# An antibody Fv against a Halomonas DUF2383 protein

The starting design is an antibody Fv that sits against the helices of a DUF2383 domain-containing protein from Halomonas. Its heavy chain loops make the contacts, with the light chain standing back. Every structure and binding outcome here is computed rather than measured.

Target: MTVDEHQRVIDELQAVLDDTRSTMERFEATGMDEQMPEDYEKLLVILDDAVTQQRGQVMAMLDQA

Starting design: VH: EVQLVQSGAEVKKPGSSVKVSCKASGYGFRFYPIHWVRQAPGQGLEWIGEINPFDLELKYNQKFKDRATLTVDKSTSTAYMELSSLRSEDTAVYYCARSHYVVYSKHFAVWGQGTLVTVSS VL: DIQMTQSPSSVSASVGDRVTITCKASQSVGDDLAWYQQKPGKSPKLLIYKGSILASGVPSRFSDSGSGTDFTLTISSLQPEDFATYFCQQVLSYPYTFGGGTKVEIK

Modelled complex:
């Protein structure tokens, strides 16, 4: 992948991270993290996966620079 | 830009099947569910089902569960809806749409352009 | 299934008019309601979600009020680009059902 392709994927993953964090904040502010623990767990899994994928993209892009 | 681009119009005979594609671009495809919705001429919108590319979880409207099959191909960022045993009342525009994974964000913010499926003798 | 009933089915209005559209759910949906605009030959476009939040890029003349079973979409001053069909949708429970639509036409 080119540097530009890595950056595009990084930006897409950043949007996932921002969206997921915003949703988690709303869950916590409304008590939904306790009322809907399975949905909250899915958010944590998505967050972890998106962070991991984004870190991998950054490392791969830096190896090509 | 976030886009869902659907396959072209189809003309089908009763009893056959149709498979509509929905190619996603501009976002992390595996992180957001894809929904399918149809609109018959002169009628409202009808939710068919949802597939989550992250874990392949499926939800179907009970009306369609025996005839509809939702799939994804993560390598091409493409969702598919197949409807079997077609009848004339299945004539409609079929849409794909994207939502967020959880309850607070289940609204459909991004829609495909629609695919007209015509079922006639 | 939660039934969504919209009224009126159509309304004739002039540019500058205030237009209200109602949506009634057969049981409470809390605030898990969305509104969509659809122009002829186009896909629906999200206007409002979570019963009150304007989608990005949607003009402030669009608003929603209500919760539970009764919701109202208001266009405070109708513009030429607002002539369209409007749908509500509940997103509380499967299947995610839509209202029958309200067509807003030029008077």

Numbering is sequential along each chain. Heavy F31 and F54 cover a hydrophobic patch around target I46, while heavy V102 and Y104 meet target F27. Heavy Y32 and H100 hydrogen-bond to target D19, and heavy R30 and E57 form salt bridges with target D49 and K42, respectively. Each mutant is built on, and compared with, the best design so far: the template.

## Heavy Y32K

Problem: Is Y32K positive, negative or null for affinity?

Solution: Strongly negative, as predicted. Heavy Y32, in CDR-H1, touches target V16 and bonds to D19. Lysine could pair with that aspartate, yet the mutant has no reliable pose, suggesting that charge cannot replace the ring and hydroxyl. The template stays.

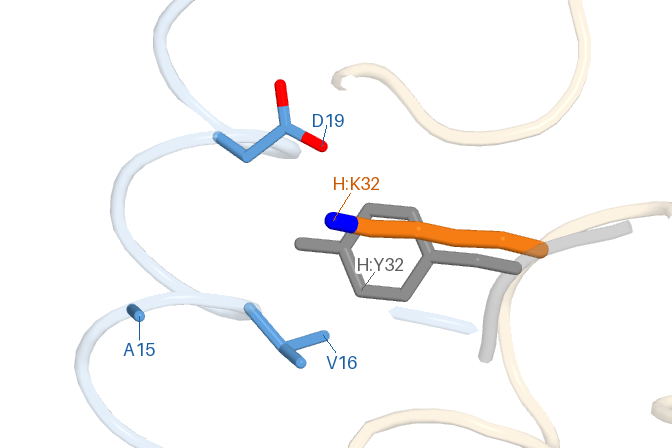
Heavy Y32K near target V16 and D19, with the old side chain gray, the new one orange and target residues blue. These views use one predicted model apiece and draw its polar contacts as dashes; some don't hold up in repeat predictions, and the text doesn't count them.

## Heavy G28H

Problem: Does the binder attach better after G28H?

Solution: Yes, it is predicted to attach better. Glycine only grazes target E12, whereas histidine rests against target L13, plausibly burying more surface. Although heavy Y101 loses contact with target K42, this becomes the template.

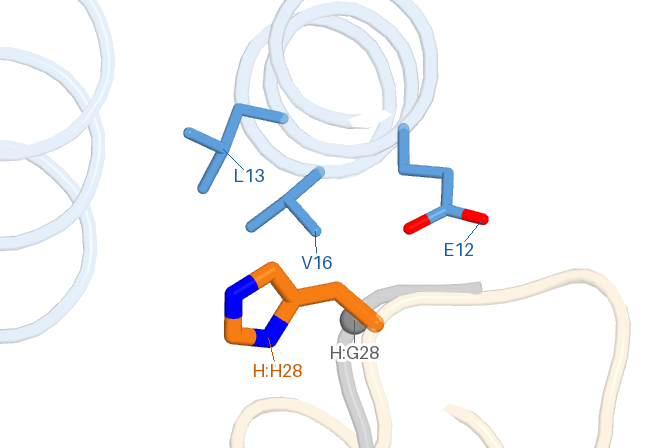
Heavy G28H beside target E12, L13 and V16.

## Heavy Y32F+V103I

Problem: Does Y32F+V103I help, hurt or change nothing?

Solution: It hurts predicted binding badly. Phenylalanine lacks the hydroxyl for bonding to target D19, and isoleucine adds bulk beside target D39. With no dependable pose, neither can be singled out, and both are dropped.

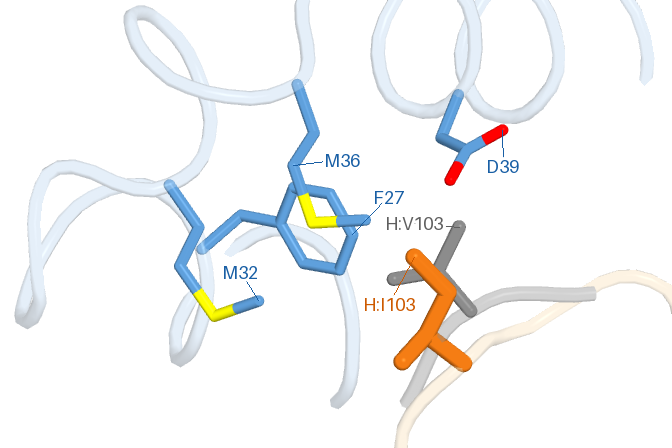
Heavy V103I near target M32, M36 and D39.

## Heavy Y32V+Y101I

Problem: Would ordering Y32V+Y101I give me a better binder?

Solution: No, a far worse one is expected. Heavy Y32 and Y101 hydrogen-bond to target D19 and T20, respectively, which these aliphatic side chains cannot do. No convincing pose emerges, and the template stands.

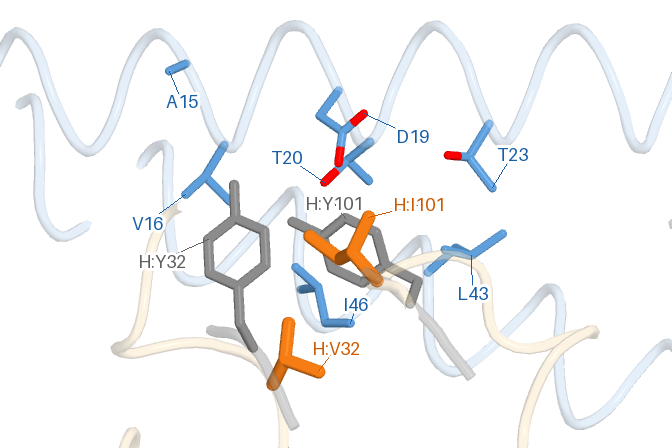
Heavy Y32V+Y101I with target D19, T20, L43 and I46.

## Heavy E57R+Y104L+S105K

Problem: Before I order E57R+Y104L+S105K, does it hurt binding?

Solution: Yes, predicted binding suffers. Heavy R57 replaces the salt bridge to target K42 with a probably repulsive like charge. Heavy L104 keeps target F27 and M32 but loses R26. Heavy K105 grazes target D19 instead of R26, and heavy Y32 loses its bond to that aspartate. None is kept.

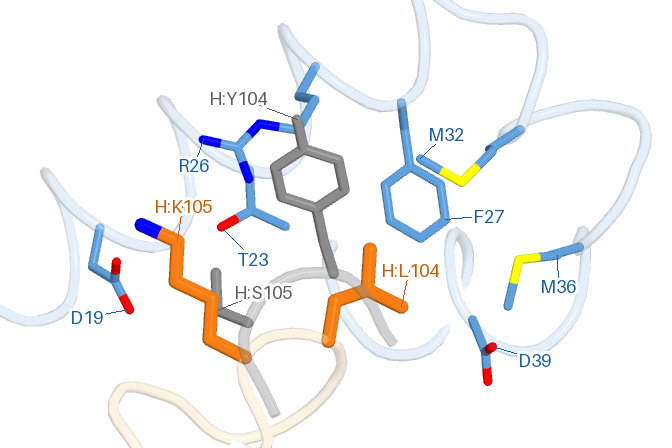
Heavy Y104L+S105K near target D19, R26, F27 and M32.

## Heavy Y32I+Y101F

Problem: Rate Y32I+Y101F for affinity: positive, negative or null?

Solution: Strongly negative in the model, with no trustworthy pose. The hydroxyls serving target D19 and T20 both disappear, and retaining a ring at heavy 101 apparently cannot compensate. The template is unchanged.

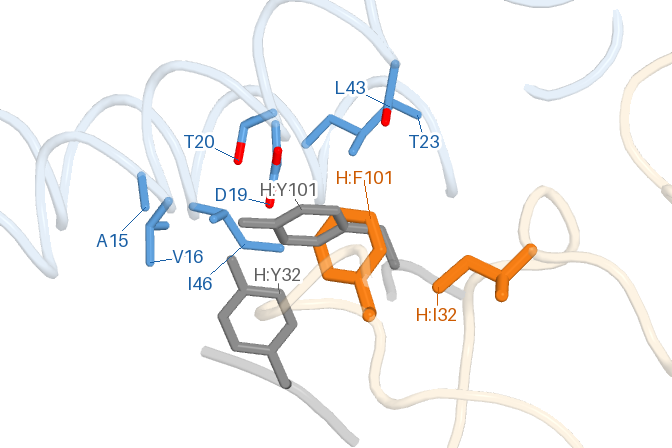
Heavy Y32I+Y101F beside target V16, D19 and T20.

## Heavy F31P+F54S

Problem: Could you say whether F31P+F54S attaches better?

Solution: It is predicted to attach far less well, and its placement is uncertain. The two phenylalanines cover target L13, V16, V45 and I46, a surface that proline and serine are probably too small to bury. Both rings stay.

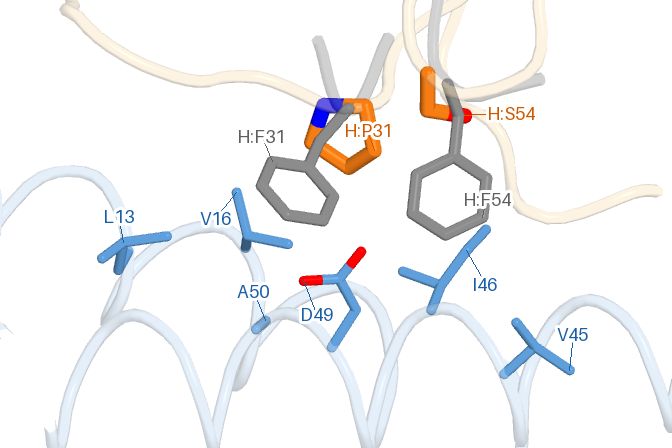
Heavy F31P+F54S, laid onto the template's pose, near target L13, V45 and I46.

## Heavy E57K+V103T

Problem: Rate E57K+V103T: helps, hurts or neutral?

Solution: Neutral, by prediction. Heavy K57 gives up the salt bridge to target K42, while heavy T103 turns a packing contact with target D39 into a hydrogen bond. Loss and gain may cancel, and the template remains.

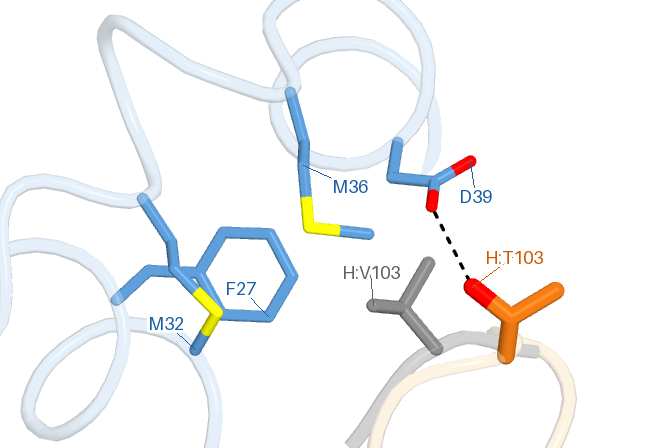
Heavy V103T beside target M36 and D39.

## Heavy R30T+Y101S

Problem: Would R30T+Y101S give me a better binder?

Solution: No, an equivalent one is expected. Heavy T30 forfeits the salt bridge to target D49. Heavy S101 bonds to target T23 instead of T20 and sheds tyrosine's packing, while heavy F31 leaves target L13. New contacts, including a salt bridge from heavy D55 to target K42, may compensate. The template stays.

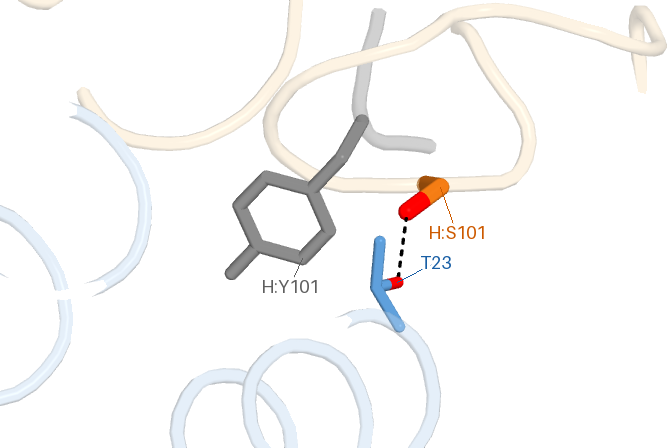
Heavy Y101S near target T23, with the old binder laid onto the new pose.

## Heavy Y27H+Y32N+Y104N

Problem: Before Y27H+Y32N+Y104N goes on the order sheet, does it hurt?

Solution: Yes, modelled binding suffers severely, with no credible pose. Heavy Y27 only brushes target E12, but the other tyrosines lie against target V16, R26, F27 and M32. Small, polar asparagines probably cover these poorly. The mutant is set aside.

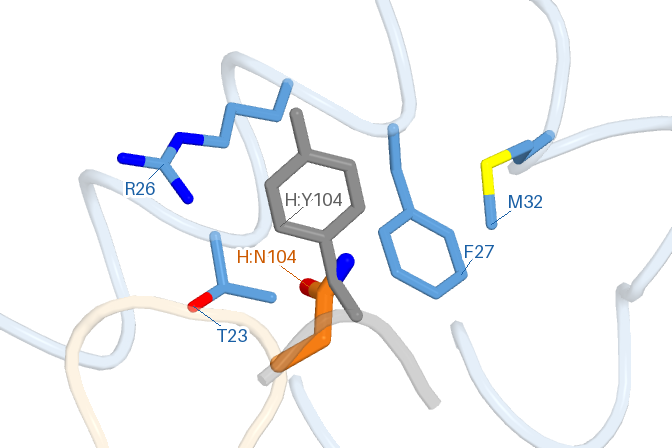
Heavy Y104N, laid onto the template's pose, near target R26, F27 and M32.

## Heavy F31Y+V103T

Problem: Is F31Y+V103T positive, negative or null for affinity?

Solution: Strongly positive, by prediction, making this the template. Heavy Y31 keeps phenylalanine's packing and adds a hydrogen bond to target D49. Heavy T103, similar in shape to valine, gains side-chain and backbone bonds with target D39. Heavy H100 also bonds to target D19. Both new hydroxyls suit carboxylates, though their individual contributions are unresolved.

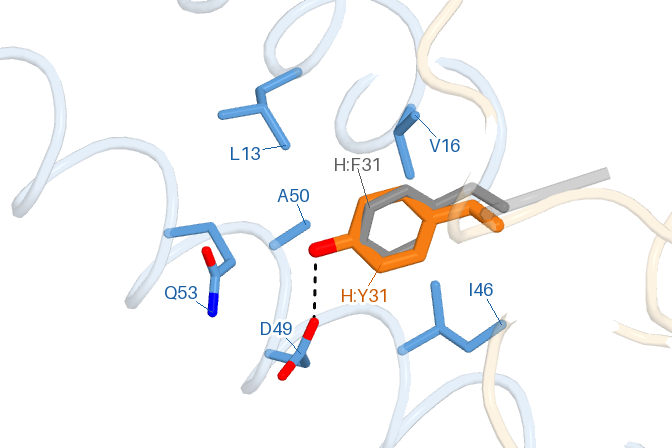
Heavy F31Y among target L13, V16, I46 and D49.

## Heavy Y31H+F54G+Y104W

Problem: Does the binder attach better after Y31H+F54G+Y104W?

Solution: No, far less well in the model. Histidine and glycine shrink the cover over target I46 and D49, while tryptophan enlarges the ring beside target F27. Without a settled pose, the cause stays uncertain. The template holds.

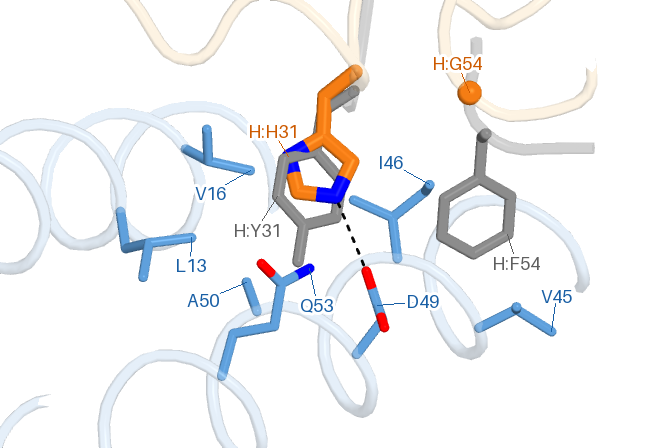
Heavy Y31H+F54G near target V45, I46 and D49.

## Heavy T103Y

Problem: Does T103Y help, hurt or leave binding alone?

Solution: It hurts predicted binding. Tyrosine reaches target M32 and M36 but abandons the hydrogen bonds to target D39, which also loses contact with heavy V102. Those bonds seem worth more than the new packing, so threonine stays.

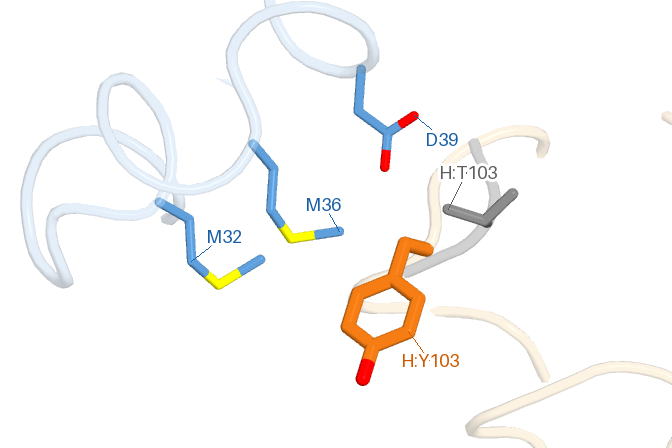
Heavy T103Y with target M32, M36 and D39.

## Heavy H28G+F29S+Y104I

Problem: Would ordering H28G+F29S+Y104I give me a better binder?

Solution: Yes, a better one is predicted, and it becomes the template. Glycine surrenders histidine's packing against target E12 and L13, but heavy Y27 now engages target V9 and E12, perhaps because the loop can rearrange. Heavy 29 makes no lasting contact before or after. Heavy I104 keeps target F27 and M32 while dropping the bonds to R26 and D39. Heavy R30 loses its salt bridge, and heavy Y32 leaves target V16. No single mutation can take the credit.

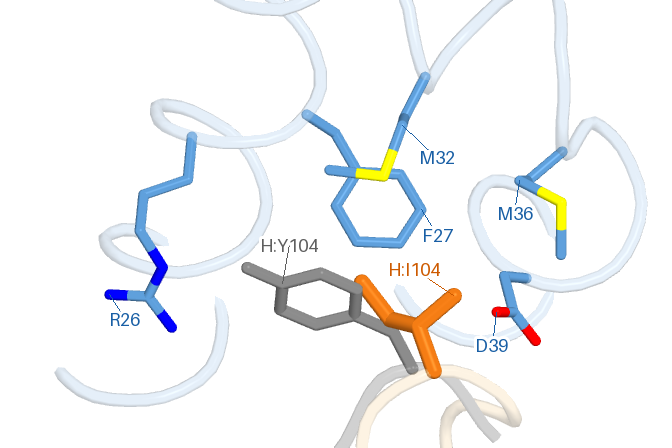
Heavy Y104I near target R26, F27 and M32.

## Heavy G28F+Y101N+T103I

Problem: Before I order G28F+Y101N+T103I, does it hurt binding?

Solution: Yes, computed binding suffers greatly. Heavy F28 gains packing against target V9 and L13. Heavy N101 trades target T20, K42, L43 and I46 for bonds to D19 and T23. Heavy I103 packs more widely but loses its bonds to target D39, and heavy H100 releases target D19. The losses apparently outweigh the gains, so the template stays.

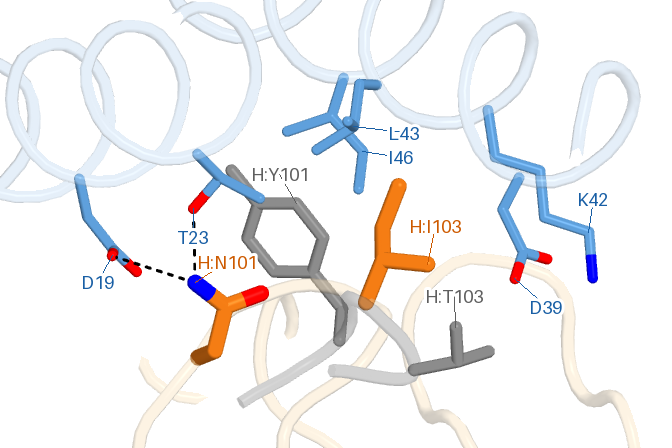
Heavy Y101N+T103I near target D19, T23 and D39, with the old binder laid onto the new pose.

## Heavy V102Y

Problem: Rate V102Y for affinity: positive, negative or null?

Solution: Strongly negative in the model. Tyrosine keeps valine's contacts with target F27, D39 and L43 and adds T23. However, heavy H100 loses its bond to target D19, and heavy T103 its packing against target D39. The larger ring probably displaces its CDR-H3 neighbours, and valine stays.

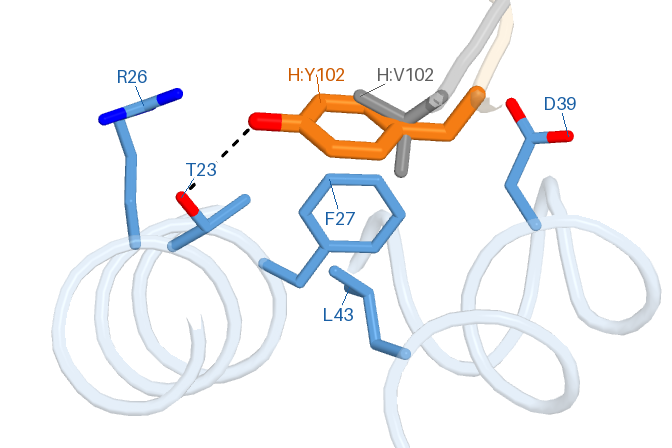
Heavy V102Y among target T23, F27, D39 and L43.

## The resulting design

The best design carries heavy F29S+F31Y+V103T+Y104I. It has a confidently modelled interface and is predicted to bind far better than the start.

Final design: VH: EVQLVQSGAEVKKPGSSVKVSCKASGYGSRYYPIHWVRQAPGQGLEWIGEINPFDLELKYNQKFKDRATLTVDKSTSTAYMELSSLRSEDTAVYYCARSHYVTISKHFAVWGQGTLVTVSS VL: DIQMTQSPSSVSASVGDRVTITCKASQSVGDDLAWYQQKPGKSPKLLIYKGSILASGVPSRFSDSGSGTDFTLTISSLQPEDFATYFCQQVLSYPYTFGGGTKVEIK

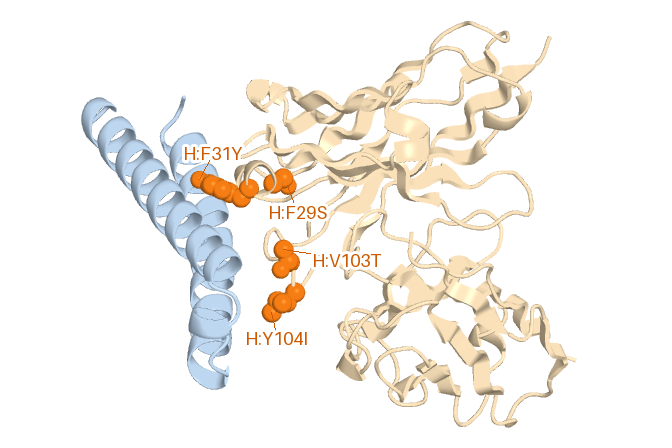
The final complex, with the target pale blue, the binder pale orange and side chains that differ from the start as orange spheres.

## What does this target want?

The predictions favor hydrophobic packing bordered by hydrogen bonds to the target's aspartates. Heavy Y31 and F54 supply aromatic cover around target I46, compact heavy V102 and I104 meet target F27, and heavy Y27 reaches target V9, E12 and L13. Heavy Y31 bonds to target D49, heavy Y32 and H100 to target D19, and heavy T103 to target D39.

The salt bridges from heavy R30 and E57 appear dispensable, and heavy 101 tolerates serine in one combination. The predictions argue against tyrosine's bulk at heavy 102 or 103 and against shrinking heavy 31 and 54 together. They also favor keeping heavy Y32, since every mutant that replaces it fares far worse.